Interviewer: The target is large ribosomal subunit protein uL16.

Target sequence: MLLQPKRTKFRKMHKGRNRGTKVNDNISFGQFALKAISRGRLKSCQIEAARRAISRAIKRQGKIWIRVFPDKPITKKPLEVRMGKGKGNVEYWVALIQPGKILYEINGVPKELAYNAFKLGASKLPVKTTLIGR

Starting minibinder: DPEDRDTMAEIVRQTMRYRRFIRRRLAEDPGAADEEIARELRARFGKERSPYVPEETYEQLYRRLIRQLRQ

Here is the predicted structure of the unmutated complex.
Amino acid sequence: MLLQPKRTKFRKMHKGRNRGTKVNDNISFGQFALKAISRGRLKSCQIEAARRAISRAIKRQGKIWIRVFPDKPITKKPLEVRMGKGKGNVEYWVALIQPGKILYEINGVPKELAYNAFKLGASKLPVKTTLIGR
Amino acid sequence: DPEDRDTMAEIVRQTMRYRRFIRRRLAEDPGAADEEIARELRARFGKERSPYVPEETYEQLYRRLIRQLRQ
């Protein structure tokens, strides 16, 4: 008898499913990290607002790492003719976020300050997040 | 206050430069390997990286942009 059917994952997985968490993204640089637990898009201005909130809350005593990049341009009207430059109007840039992605890391502060800083930073972001530590 | 500078505005400008470089490189040699182009990006732009963004995050970005633009 194979006792491993109970690993069952018989379907739960949908392991190839695009909608799963982003596996194996862990803290790499700091002691604490802010991890996304929902999917979404972060605008470059939101990423900056959260960075500033975190930096101010730790009173610039620690170090902060940004693990996300707003590398996708979003246009409001994909087919808009413009004289001169001739290109579409990019409205803003976003980072596409899957659940499990580490967004920020910090070091050099106690856990209580890290928690408060990340709470303030998360309030600027349109995705649900959680604090993780190591 | 240096901490209040808009780091993401600079990051966006960097991303635009990377995309232009990748497009030109792929036009010159459509068969160039992703890893080769990523090494060139690192060599050309690595000194301008933000101190807030880890090198690994830039490497992931390079590969993502290359795949996106190769389509």

Designer: All structures and binding effects here are predictions, not experimental findings.

Interviewer: Does T15I, in the binder's first helix, raise, lower or preserve binding?

Designer: It raises predicted binding, and this design becomes the parent. Threonine touches target D71 and W93; isoleucine also reaches F69 and P70, though binder I11 loses target P70. Replacing a hydroxyl with hydrocarbon probably suits this largely nonpolar patch.

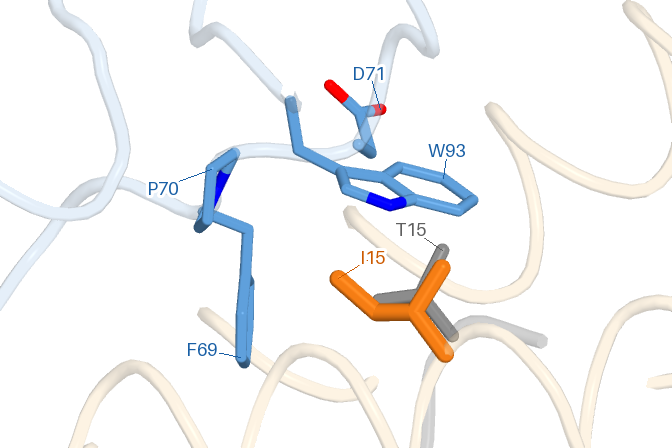
T15I beside target F69, P70, D71 and W93, with the old side chain gray, the new one orange and target residues blue. Throughout, dashed lines are the polar contacts of just the one model drawn; some don't hold up in repeat predictions, and the text doesn't count them.

Interviewer: What does Y52I, in a binder loop, mean for target engagement?

Designer: Probably no change, so the parent stays. Isoleucine trades target I64 for R51 but still touches I66 and keeps their backbone hydrogen bond, which needs no aromatic ring.

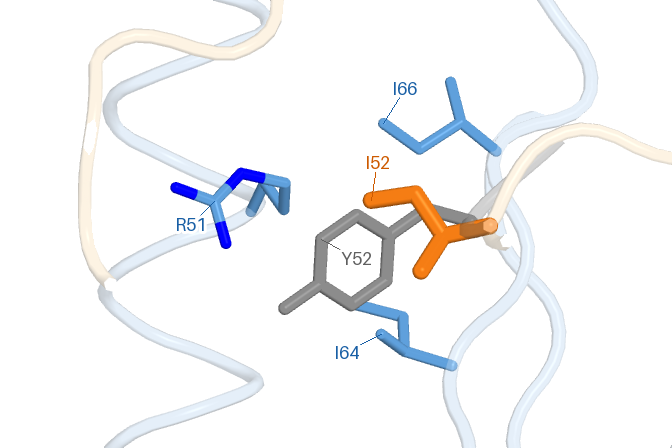
Y52I with target R51, I64 and I66.

Interviewer: Is T7Y, in the first helix, bad news for binding?

Designer: Yes, predicted binding falls, and threonine stays. Both residues make a backbone hydrogen bond to target E48, and tyrosine rests against target R51. These contacts don't explain the decline.

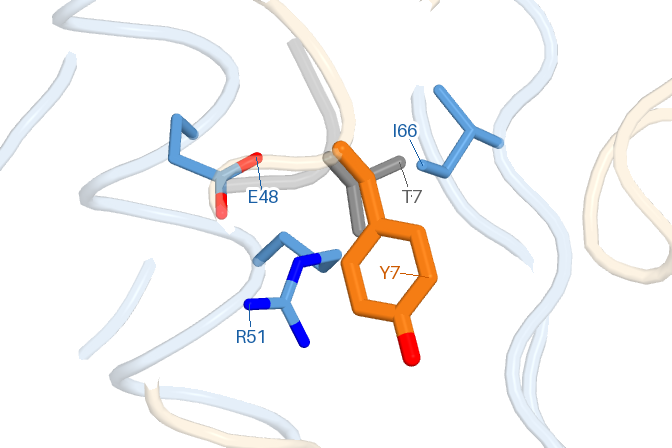
T7Y with target E48, R51 and I66.

Interviewer: Which way does D4W, in the binder's opening loop, move binding?

Designer: Predicted binding holds level, and the parent is unchanged. Aspartate makes a salt bridge with target R56 and a backbone hydrogen bond to R52, whereas tryptophan only grazes R52. Those polar links may contribute little overall.

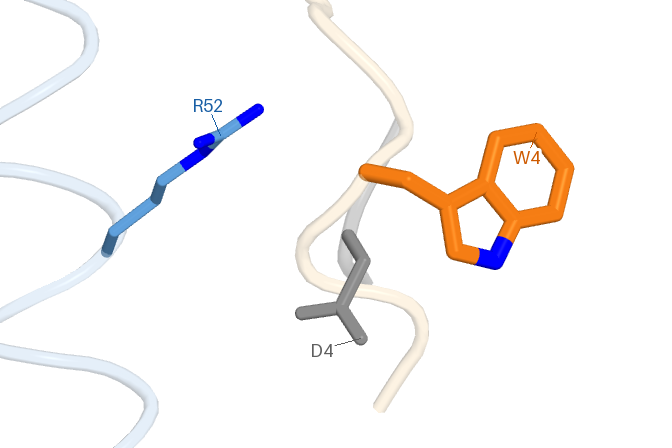
D4W near target R52, with the old binder laid onto the new pose.

Interviewer: What do you predict for engagement with I15W?

Designer: Probably far weaker engagement, so isoleucine stays. Tryptophan meets the same target residues, F69, P70, D71 and W93, but binder T57 loses target R67. The bulky ring may disturb how the neighbouring surfaces fit.

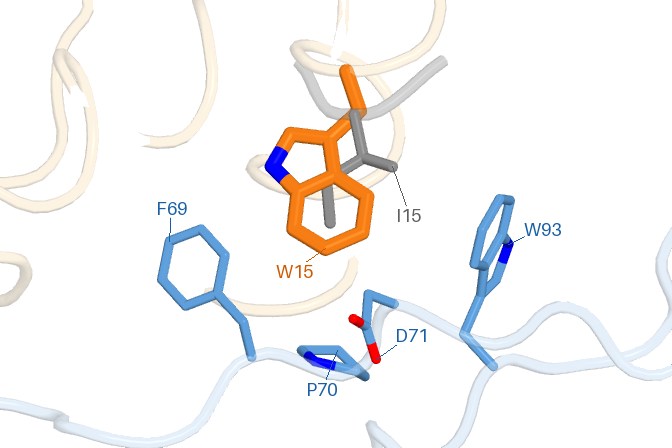
I15W with target F69, P70, D71 and W93.

Interviewer: Is the loop substitution P54V bad news?

Designer: Neither good nor bad in the predictions, and proline stays. Both side chains lie against target F29 and W65, suggesting that either small nonpolar group serves.

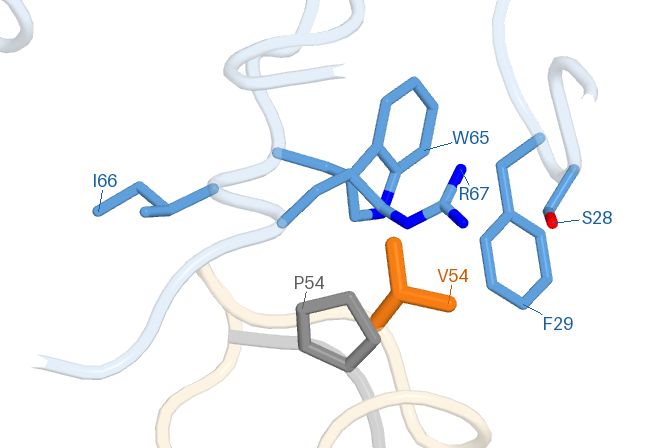
P54V with target F29, W65 and nearby residues.

Interviewer: Does T57W, in the third helix, raise, lower or preserve binding?

Designer: It lowers modelled binding and is dropped. Threonine touches target R67 and F69; tryptophan keeps only F69. Binder Y52 gains target R51, but binder Y58 and L61 lose target F69 and D71, respectively. The large ring may unseat this helix.

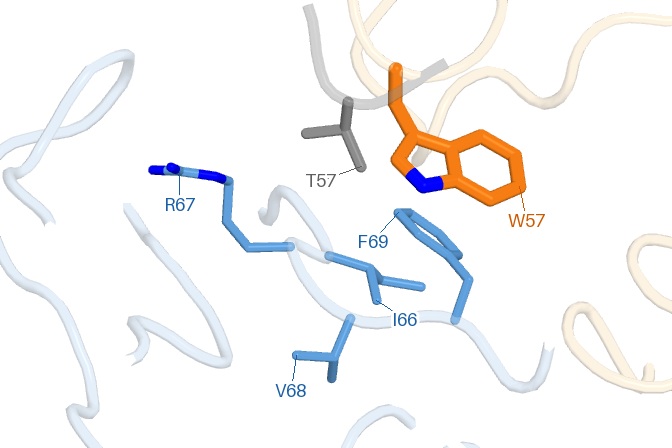
T57W with target I66, R67, V68 and F69.

Interviewer: What consequence do you expect from I15Y?

Designer: Probably weaker engagement, so isoleucine remains. Tyrosine keeps target D71 and W93 but gives up F69 and P70. Binder R19, T57 and Y58 also lose target W93, R67 and F69, respectively, although binder Y52 gains target R51. As with tryptophan, an aromatic ring seems to fit poorly here.

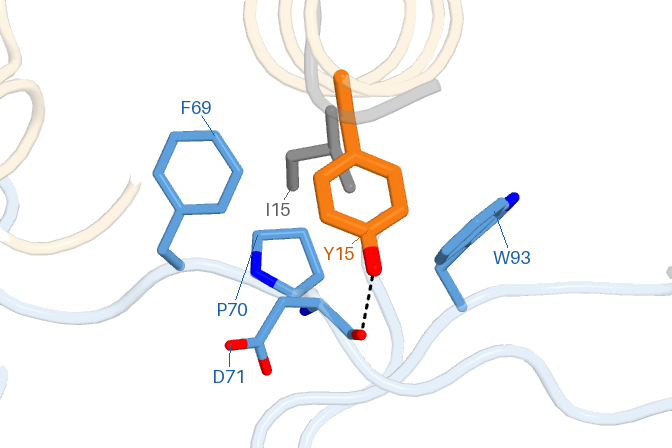
I15Y with target F69, P70, D71 and W93.

Interviewer: Is T57L bad news for binding?

Designer: No, the prediction is good news, and this becomes the parent. Leucine touches target R67 and F69, just as threonine does. It plausibly offers a better nonpolar match to the phenyl ring and the arginine's hydrocarbon stem, without tryptophan's bulk.

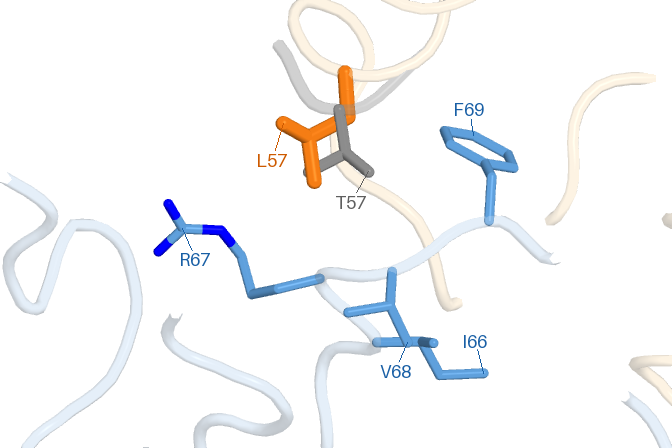
T57L with target I66, R67, V68 and F69.

Interviewer: Does R64F, in the third helix, strengthen, weaken or preserve binding?

Designer: It weakens predicted binding, so arginine stays. Phenylalanine touches target D71 and K72 but cannot form arginine's salt bridge with D71, and binder I15 loses target P70. Pairing that negative charge appears more useful than covering it with a ring.

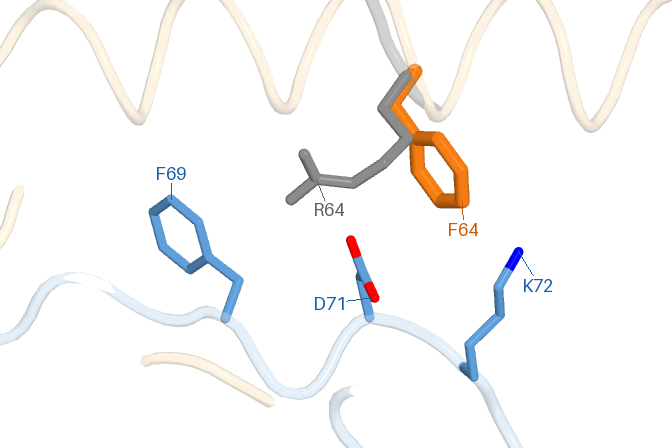
R64F with target F69, D71 and K72.

Interviewer: What follows for engagement from Y58W, in the same helix?

Designer: Probably no change, and tyrosine stays. Either ring meets target F69, with no new partner for the larger one. Binder T7 loses target R51 and binder I15 loses target P70, at no evident net cost.

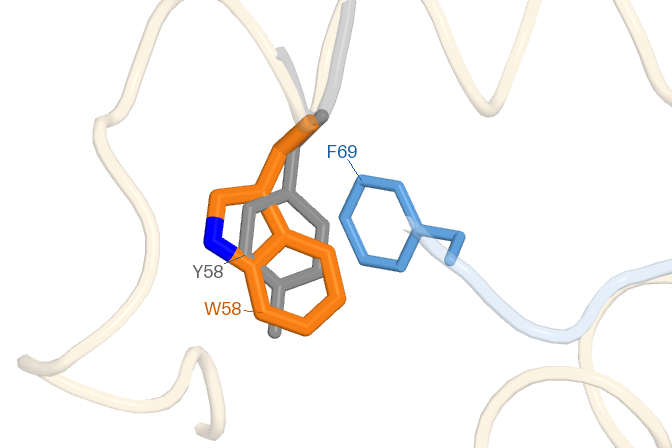
Y58W with target F69.

Interviewer: Does D4N hurt binding?

Designer: It is predicted neither to hurt nor to help, so the parent stands. Neutral asparagine keeps the backbone hydrogen bond to target R52 but loses the salt bridge to R56, again suggesting that this charge is dispensable.

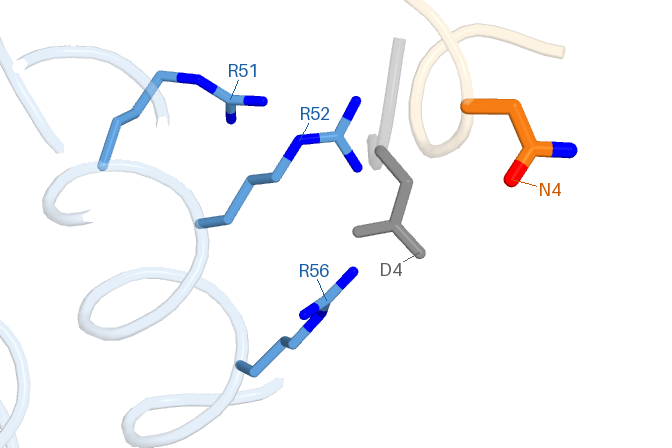
D4N with target R51, R52 and R56.

Interviewer: Does D4S raise, lower or preserve binding?

Designer: It preserves computed binding and is not carried forward. Serine merely brushes target R52, losing both the hydrogen bond and the salt bridge. Small and large replacements fare alike, so this position seems permissive.

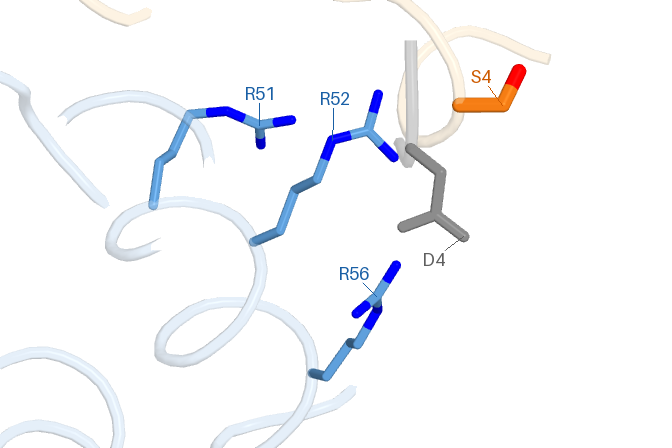
D4S with target R51, R52 and R56.

Interviewer: What do you predict for M8V, I15V, V53K and L61F together?

Designer: Probably far weaker engagement, and none is kept. In the first helix, V8 loses target I66 and P70 while keeping S44, I47 and E48, and V15 loses target F69 and P70. In the loop, K53 keeps target F69, touches I66 and adds hydrogen bonds to the backbone of I66 and V68. In the third helix, F61 retains target F69 and D71.

Elsewhere, binder V12 gains target P70, binder Y52 hydrogen-bonds to target R51, and binder L57 loses target F69. The shorter valines may leave the interface underfilled, but no single substitution can be blamed.

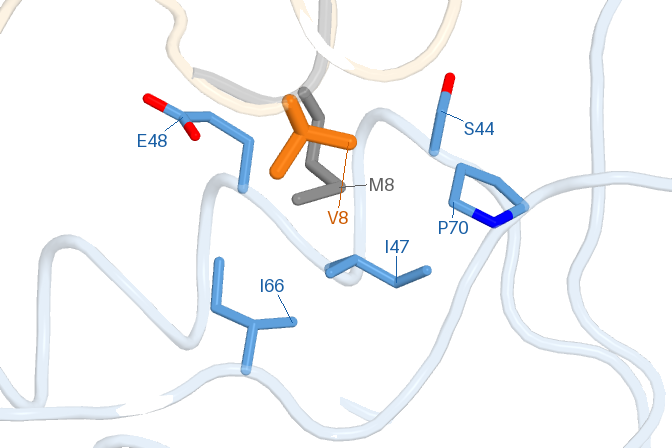
M8V with target S44, I47, E48, I66 and P70.

Interviewer: Is V53Q alone bad news?

Designer: No, predicted binding improves, making this the parent. Valine touches only target F69. Glutamine keeps that, reaches I66 and hydrogen-bonds to the backbone of I66 and V68, which may secure the binder's loop. Binder Y52 gains a hydrogen bond to target R51, while binder T7 loses touch with it. Lysine makes similar backbone bonds, but its accompanying substitutions obscure their value.

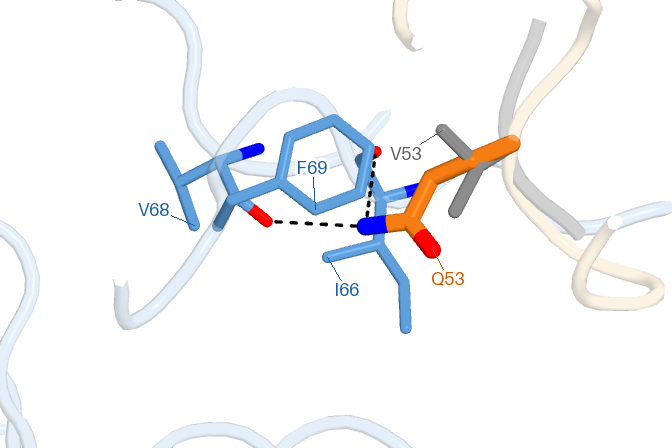
V53Q with target I66, V68 and F69.

Interviewer: Do D4R, T7Y, I11V and Y52F together raise, lower or preserve binding?

Designer: They raise predicted binding, and all are kept. In this parent, D4 forms salt bridges with target R51, R56 and R60 and a backbone hydrogen bond to R52; R4 has no lasting partner. Y7 keeps the bond to target E48 and adds contact with R51. V11, in the first helix, still meets target F69. F52 loses the hydrogen bond to target R51 but still touches R51, I64 and I66 and keeps the backbone pairing with I66.

Binder V12 gains target P70 as binder M8 loses it, and binder R5 loses its backbone bond to target R51. No substitution can take sole credit. T7Y alone is unfavorable in an earlier parent, so either context changes its effect or the others outweigh it.

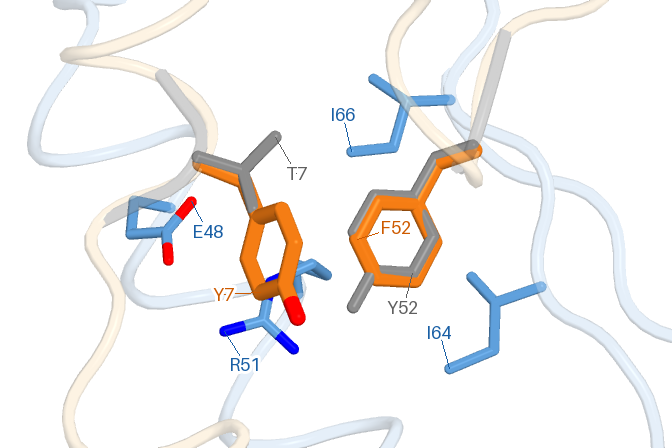
Y52F and T7Y with target E48, R51, I64 and I66.

Interviewer: Which design is best overall?

Designer: The one carrying D4R, T7Y, I11V, T15I, Y52F, V53Q and T57L. Its predicted binding is far better than the starting design's, and its interface is modelled with confidence.

Final sequence: DPERRDYMAEVVRQIMRYRRFIRRRLAEDPGAADEEIARELRARFGKERSPFQPEELYEQLYRRLIRQLRQ

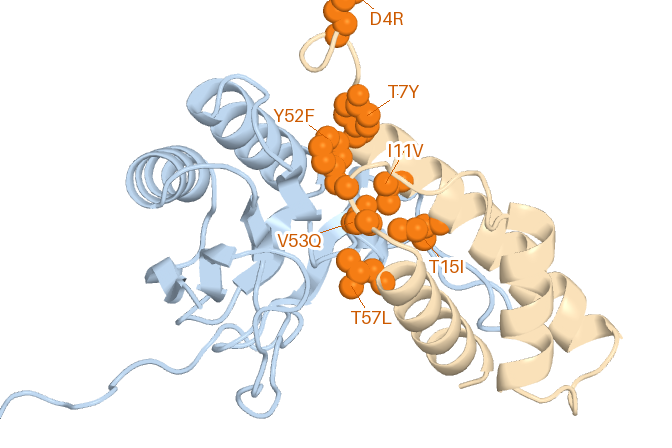
The whole final complex, with the target pale blue, the binder pale orange and side chains that differ from the start as orange spheres.

Interviewer: What does this target want from a binder?

Designer: The predictions favor medium-sized aliphatic side chains around target F69: isoleucine at binder position 15, also reaching target P70 and W93, and leucine at 57, beside target R67. They favor polar partners too, with glutamine at 53 bonding to the backbone of target I66 and V68, and arginine at 64 pairing with target D71.

Binder M8 spans the target's helix and I66, although its contribution is never isolated. Position 52 keeps its backbone bond to target I66 with tyrosine, isoleucine or phenylalanine. Position 54 accepts proline or valine, 58 accepts tyrosine or tryptophan, and 4 tolerates varied chemistry.

The predictions argue against large aromatics at 15 and 57, and against trading the salt bridge at 64 for a ring. Shortening 8 and 15 together also warrants caution, though that evidence comes from a design with other substitutions.